The target was the S4-like RNA-binding protein of Mycoplasmopsis bovirhinis, or possibly one domain of it: MKLQIDKEFIKIGQLLKYAKLIETGGQARFYINENDVLLNGEKVVTKNTKARTGDIIWINNEIVIEID

The starting binder was a 125-residue nanobody, numbered here sequentially rather than by an antibody scheme: QVQLVESGGGSVQAGGSLRLSCAASGYTRSTRVRGWFRQAPGKEREGVAALITQLDKTYYADSVKGRFTVSLDNAKNTVYLQMNSLKPEDTALYYCAAIGPGSRNYLDPSEVEYWGQGTQVTVSA

Backbone model:
Amino acid sequence: MKLQIDKEFIKIGQLLKYAKLIETGGQARFYINENDVLLNGEKVVTKNTKARTGDIIWINNEIVIEID
Amino acid sequence: QVQLVESGGGSVQAGGSLRLSCAASGYTRSTRVRGWFRQAPGKEREGVAALITQLDKTYYADSVKGRFTVSLDNAKNTVYLQMNSLKPEDTALYYCAAIGPGSRNYLDPSEVEYWGQGTQVTVSA
Repeated sequence: MKLQIDKEFIKIGQLLKYAKLIETGGQARFYINENDVLLNGEKVVTKNTKARTGDIIWINNEIVIEID
Repeated sequence: QVQLVESGGGSVQAGGSLRLSCAASGYTRSTRVRGWFRQAPGKEREGVAALITQLDKTYYADSVKGRFTVSLDNAKNTVYLQMNSLKPEDTALYYCAAIGPGSRNYLDPSEVEYWGQGTQVTVSA
């Protein structure tokens, strides 16, 4: 999945909502705690983590998202 | 279990081309990132190229950029390395690999989950 952004970054919580993995921002902390969310190989621990153009997000080693 | 089988190695003069193939067999869910590594005599194994199959996203070592191209034939579950403008320093045993999806560096040999057996490439001056 490729996600296009017009701004400098997108926060992981908004990325999860955009990808329809959660419905509301309030669900983001639970989702991050229950799933293996990696940003360029680094474990994401907060919904406020910023992803920028060129970044790769892996979820449970199955879902891959590239920021365009 | 995943098995990776390389083919297409051989000898060629400098400036020539070769295409390596890597067919994966068994259930291949763990082959979402595929790559090529090489080991020259007396040197450590180094990453050459990698592909995230779902994104058509590629990575190359600086020494091969513009000369080598990694690609996938999804129907055959086969990854290719097209090697053009070959140089004597490209002489090595070439391995295909299945690489861990969550890696920081897909060209790092320590991130490889499955190795092929290798195919020899020899480039003469």

The site spanned the target's strand residues Met1, Lys2, Leu38, Ile56, Trp58, Glu62, Val64 and Glu66, and its loop residues Asn40, Gly41, Glu42 and Asn61. Every structure here was modeled, and every effect on binding is a prediction drawn from those models.

At the start, the target's Trp58 was surrounded by the binder's Arg32 and Val33 from CDR1, Ile52 from CDR2, and Pro101 and Tyr106 from CDR3. Nearby, CDR2 rested on the target's Val64 and formed a salt bridge with its Glu66, while CDR3 formed another with its Glu42.

Round 1 changed leucine 55 to phenylalanine and tyrosine 59 to isoleucine, both in CDR2, and the design was predicted to bind far worse. Leu55 had leaned against the target's Val64, while Tyr59 had only grazed its Ile56. The variant had no reliable pose. A rigid ring may have fitted poorly where leucine sat, but either edit could have been responsible.

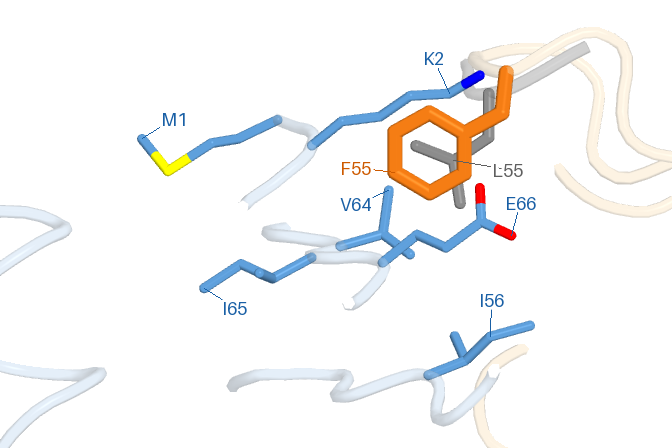
Leucine 55 to phenylalanine near the target's Met1, Ile56, Val64 and Glu66, with the old side chain gray, the new one orange and target residues blue. Throughout, dashed lines are the polar contacts of just the one model drawn; the description keeps to bonds found in a majority of the models.

In round 2, arginine 104 to alanine in CDR3 was predicted to be neutral. Arginine had lain along the target's Gly41 and Glu42 and formed the salt bridge with the latter, whereas alanine just brushed Asn40 and Gly41. The bridge apparently added little, as often happens when water competes for both charges. The starting design remained the running best.

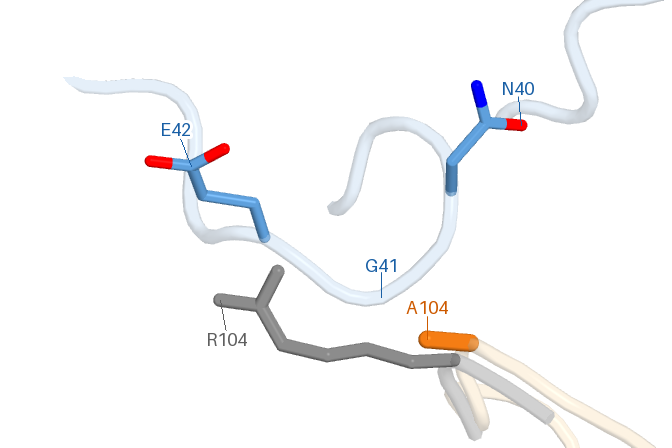
Arginine 104 to alanine beside the target's Asn40, Gly41 and Glu42.

Next door, round 3 tried serine 103 to arginine, which ranked far lower. Serine had made only glancing contact with the target's Asn40 and Gly41, and the variant could not be placed with confidence. So slight a contact did not explain the loss, though a long, charged side chain may have unsettled CDR3.

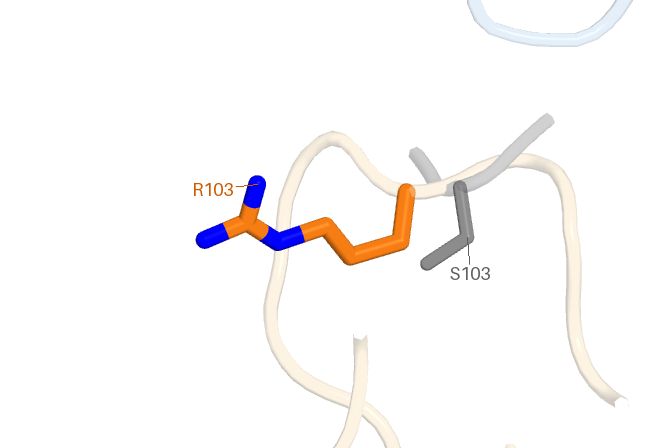
Serine 103 to arginine, laid onto the earlier design's pose, with no target residue close enough to draw.

Glutamine 54 to arginine, the CDR2 edit of round 4, was computed to be unfavorable. Glutamine had sat against the target's Val64, but arginine hardly reached either Val64 or Glu62. The binder's Arg29 gained contact with Glu62, yet the loosened fit at Val64 probably mattered more.

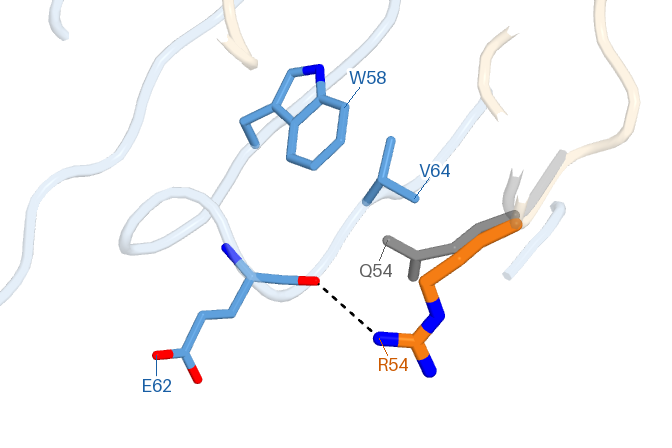
Glutamine 54 to arginine near the target's Trp58, Glu62 and Val64.

Round 5 combined leucine 55 to histidine with proline 101 to arginine, and the pair was far less likely to bind, by the model. Leu55 had covered the target's Val64. Pro101 had nestled against its Trp58 and Asn61, with a backbone hydrogen bond to Trp58. No dependable pose emerged, and since both edits put polar groups into nonpolar contacts, this round could not separate them.

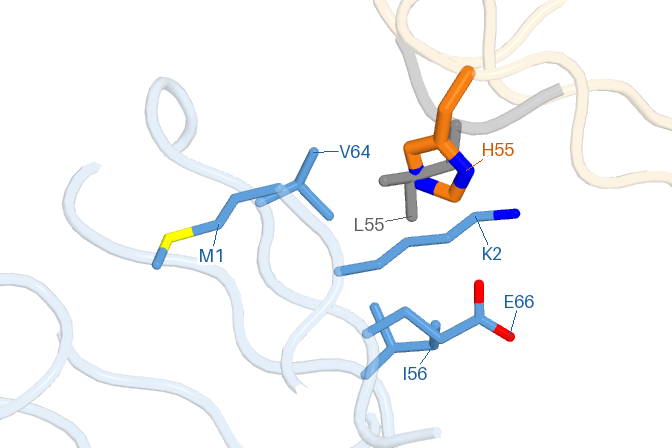
Leucine 55 to histidine, laid onto the earlier design's pose, near the target's Met1, Ile56, Val64 and Glu66.

In round 6, arginine 104 to tyrosine ranked lower. Tyrosine gave up the salt bridge to the target's Glu42 and only skimmed Asn40 and Gly41. Elsewhere, the binder's Arg29 met the target's Glu62, and Gln54 hydrogen-bonded to that residue's backbone. Alanine had lost the same bridge at no cost, so the bulky ring itself was the likelier problem.

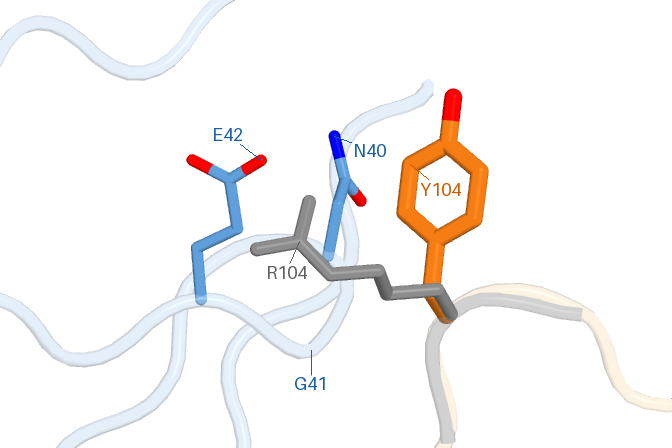
Arginine 104 to tyrosine beside the target's Asn40, Gly41 and Glu42.

Round 7 made arginine 32 to histidine and lysine 57 to asparagine, and the result was predicted to bind worse. Histidine kept arginine's contact with the target's Trp58, and the binder's Gln54 again reached the backbone of Glu62. At position 57, the salt bridge with the target's Glu66 became a hydrogen bond. Losing that charge pairing was a plausible cause, although neither edit was tested alone.

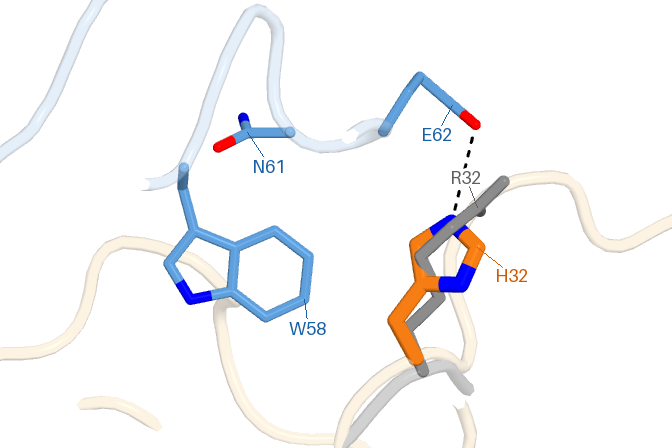
Arginine 32 to histidine near the target's Trp58, Asn61 and Glu62.

Arginine 32 to glycine, in round 8, left the ranking about where it was. Glycine had no lasting contact with the target, so arginine's hold on Trp58 vanished, while the binder's Gln54 gained the hydrogen bond to the backbone of the target's Glu62. Either Arg32 had contributed little or the new bond made up for it.

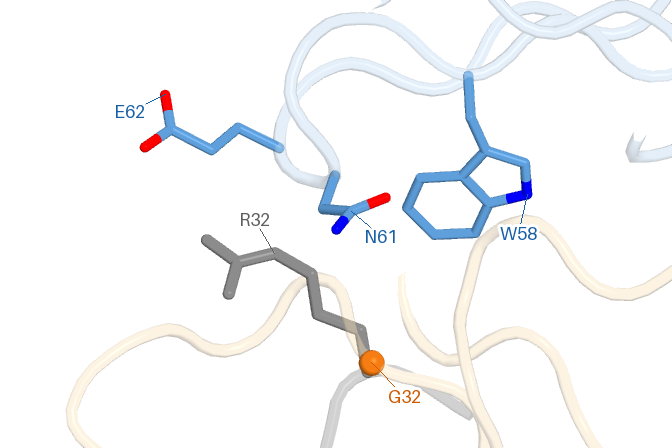
Arginine 32 to glycine near the target's Trp58, Asn61 and Glu62.

Round 9 tested valine 33 to threonine, which was predicted to be deleterious. Valine had pressed against the target's Trp58, and threonine scarcely met it, although the binder's Leu55 gained contact with Glu66. The two side chains have nearly the same shape, so the loss suggested that the tryptophan ring preferred a methyl neighbor to a hydroxyl.

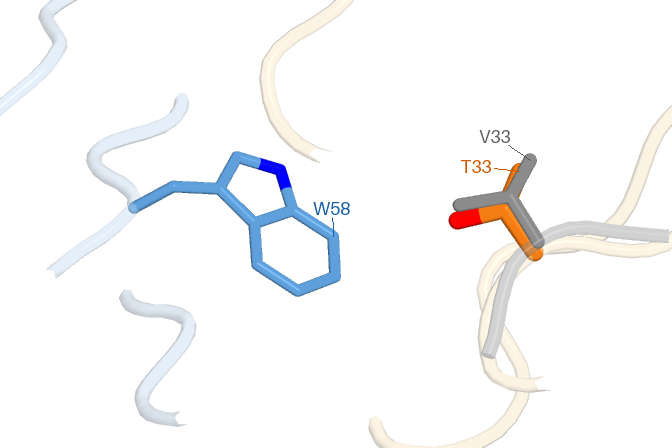
Valine 33 to threonine beside the target's Trp58.

Round 10 paired arginine 32 to lysine with glutamine 54 to glutamate, and the design was predicted to bind better. Lysine kept the contact with the target's Trp58 and extended it to Glu62, a suitable neighbor for a positive charge. Glutamate stayed against the target's Val64, as the similarly shaped glutamine had, and the binder's Leu55 gained contact with Glu66. Neither edit could be credited alone, and both were carried forward in the new running best.

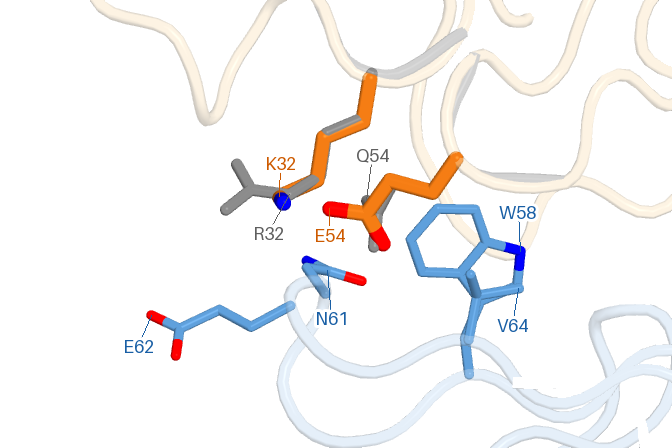
Arginine 32 to lysine and glutamine 54 to glutamate near the target's Trp58, Asn61, Glu62 and Val64.

In round 11, arginine 29 to isoleucine in CDR1 was computed to make no real difference. In the running best, Arg29 formed a salt bridge with the target's Glu62, and isoleucine simply rested against that residue. Nonpolar contact seemed to serve about as well as charge here, and the edit was not kept.

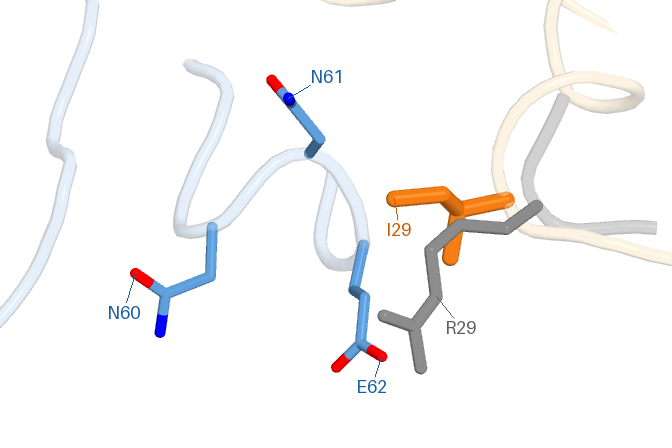
Arginine 29 to isoleucine near the target's Asn60, Asn61 and Glu62.

Leucine 55 to alanine and lysine 57 to phenylalanine came together in round 12 and ranked far lower. Leu55 by then lay across the target's Met1, Val64 and Glu66, and Lys57 paired with Glu66. The model settled on no convincing pose. Shrinking one side chain and removing the other's charge probably cost CDR2 its grip, in unknown shares.

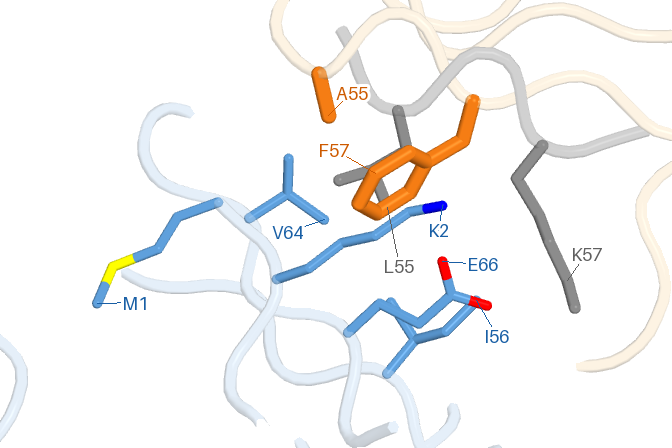
Leucine 55 to alanine and lysine 57 to phenylalanine near the target's Met1, Lys2, Val64 and Glu66.

Round 13 brought arginine 29 to lysine and serine 103 to aspartate, a combination computed to be strongly unfavorable. Lysine left the salt bridge with the target's Glu62, touching Asn61 and hydrogen-bonding to the backbone of Asn60 instead. Aspartate grazed only Gly41, where serine had also grazed Asn40. Because the bridge had been dispensable in round 11, suspicion fell on the charge at 103, though it was not isolated.

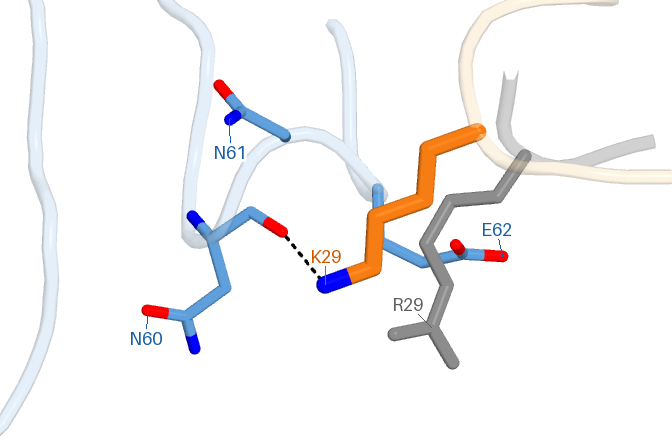
Arginine 29 to lysine near the target's Asn60, Asn61 and Glu62.

With proline 101 to methionine and tyrosine 106 to isoleucine, the round 14 design was predicted to bind far worse. Pro101 had fitted against the target's Trp58 and Asn61, and Tyr106 had hydrogen-bonded to Trp58. No trustworthy pose remained. Methionine lacks proline's rigidity and isoleucine has no hydroxyl, so either could have loosened the hold on the tryptophan.

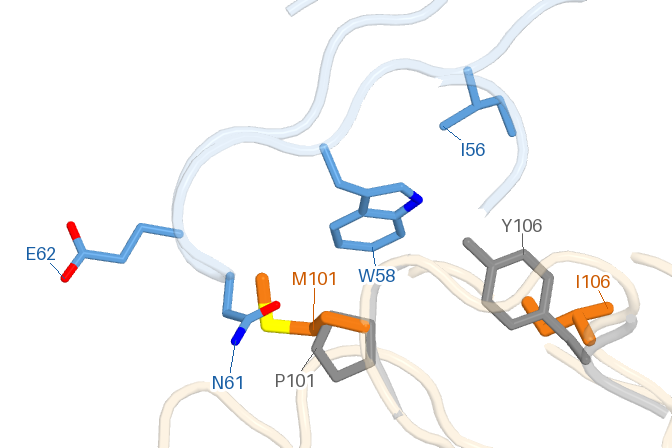
Proline 101 to methionine and tyrosine 106 to isoleucine near the target's Ile56, Trp58, Asn61 and Glu62.

Round 15 changed glycine 102 to aspartate and tyrosine 106 to proline, which together were predicted to be severely deleterious. Gly102 had sat just within reach of the target's Leu38, Gly41 and Trp58, and Tyr106 had supplied its hydrogen bond to Trp58. The variant's placement was uncertain. Both edits restrict the backbone, so either might have reshaped CDR3.

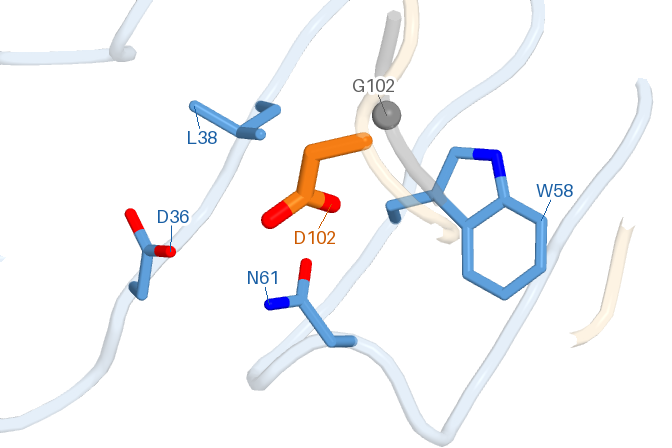
Glycine 102 to aspartate, laid onto the earlier design's pose, near the target's Asp36, Leu38, Trp58 and Asn61.

In round 16, leucine 55 to histidine on its own ranked far lower. Leucine's contacts with the target's Met1, Val64 and Glu66 gave way to no reliable pose at all. This isolated an edit from round 5, now on the newer running best, and suggested that this largely nonpolar patch needed leucine's shape and hydrophobicity.

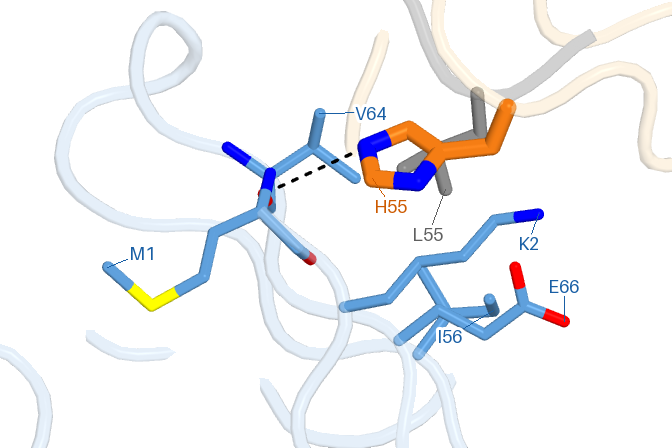
Leucine 55 to histidine near the target's Met1, Ile56, Val64 and Glu66.

Round 17 joined lysine 57 to serine with tyrosine 106 to histidine, leaving a design much less likely to bind, by the model. The original residues had provided the salt bridge to the target's Glu66 and the hydrogen bond to its Trp58, and the variant could not be confidently positioned. Both replacements were shorter and may have fallen short of those partners.

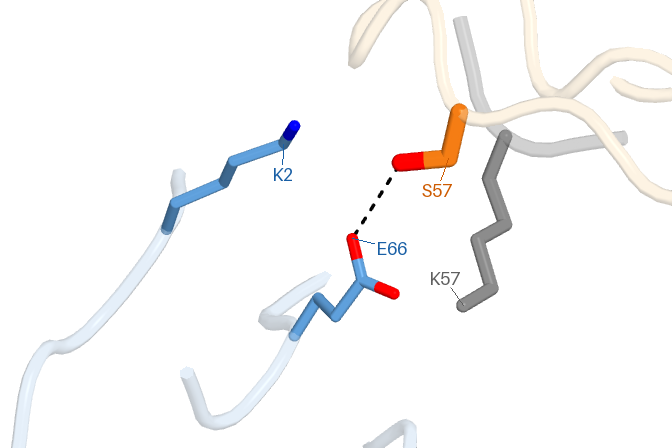
Lysine 57 to serine near the target's Lys2 and Glu66.

Serine 103 to proline, in round 18, was predicted to be beneficial. Like serine, proline only brushed the target's Asn40 and Gly41, and the binder's Ile52 even lost its contact with Trp58. The contacts did not explain the gain, but proline may have steadied CDR3 in a suitable shape. The edit joined the running best.

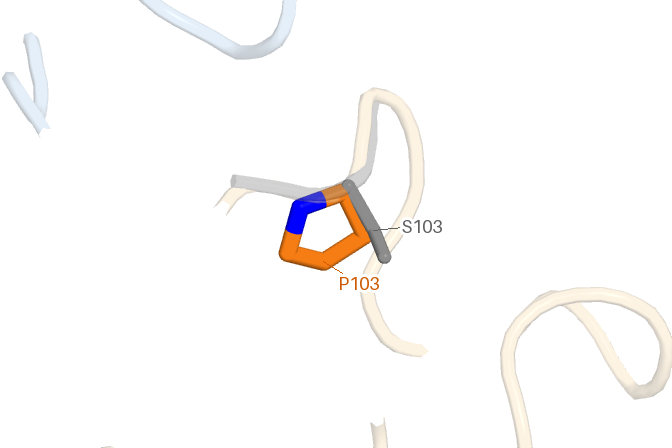
Serine 103 to proline, with no target residue close enough to draw.

In round 19, glycine 102 to tyrosine was predicted to bind far worse. Where glycine had lightly met the target's Leu38, Gly41 and Trp58, tyrosine lay against Asp36, Leu38, Trp58, Asn60 and Asn61 and hydrogen-bonded to the Asn61 backbone. The binder's Arg29 also gained contacts with Asn60 and Asn61, but Pro101 came off Trp58. The added bulk seemed to have displaced a more valuable contact.

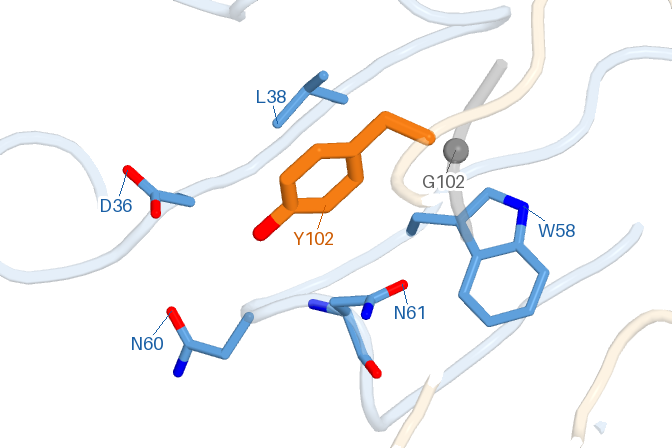
Glycine 102 to tyrosine among the target's Asp36, Leu38, Trp58, Asn60 and Asn61.

The best design overall came from round 18 and carried arginine 32 to lysine, glutamine 54 to glutamate and serine 103 to proline. It ranked far higher than the start, with moderate confidence in its predicted interface.

Its sequence was: QVQLVESGGGSVQAGGSLRLSCAASGYTRSTKVRGWFRQAPGKEREGVAALITELDKTYYADSVKGRFTVSLDNAKNTVYLQMNSLKPEDTALYYCAAIGPGPRNYLDPSEVEYWGQGTQVTVSA

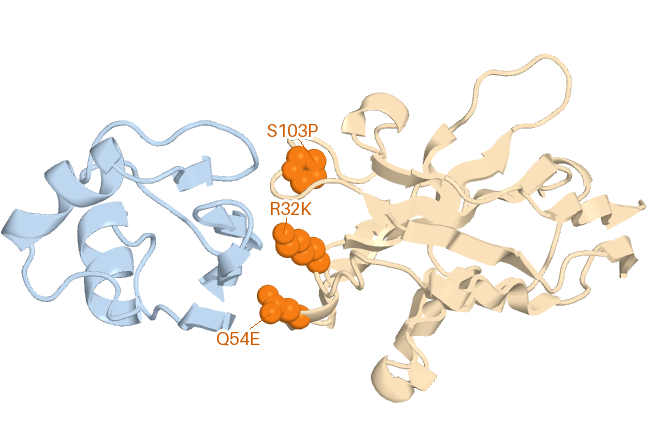
The final complex, with the target pale blue, the binder pale orange and the side chains that differ from the start as orange spheres.

The predictions favored a binder that held the target's Trp58 and the patch around its Val64. At Trp58, that meant a small nonpolar side chain at binder position 33, together with Pro101 and the hydrogen-bonding Tyr106, although those two were only ever changed alongside other edits. At Val64, it meant leucine at 55, which also covered the target's Met1 and Glu66 and made a backbone hydrogen bond to its Lys2. Beside it, Ile52 ended up against the target's Ile56 and Val64, and Lys57 supplied a positive partner for Glu66, though that lysine was never tested alone either.

Around this core, the model favored Lys32 and Glu54 as a pair, glycine at 102 and proline at 103, while the salt bridges from binder positions 29 and 104 looked optional. It disfavored polar replacements at 33 and 55, arginine at 54 or 103, and bulky rings at 102 or 104, even when a ring touched more of the target.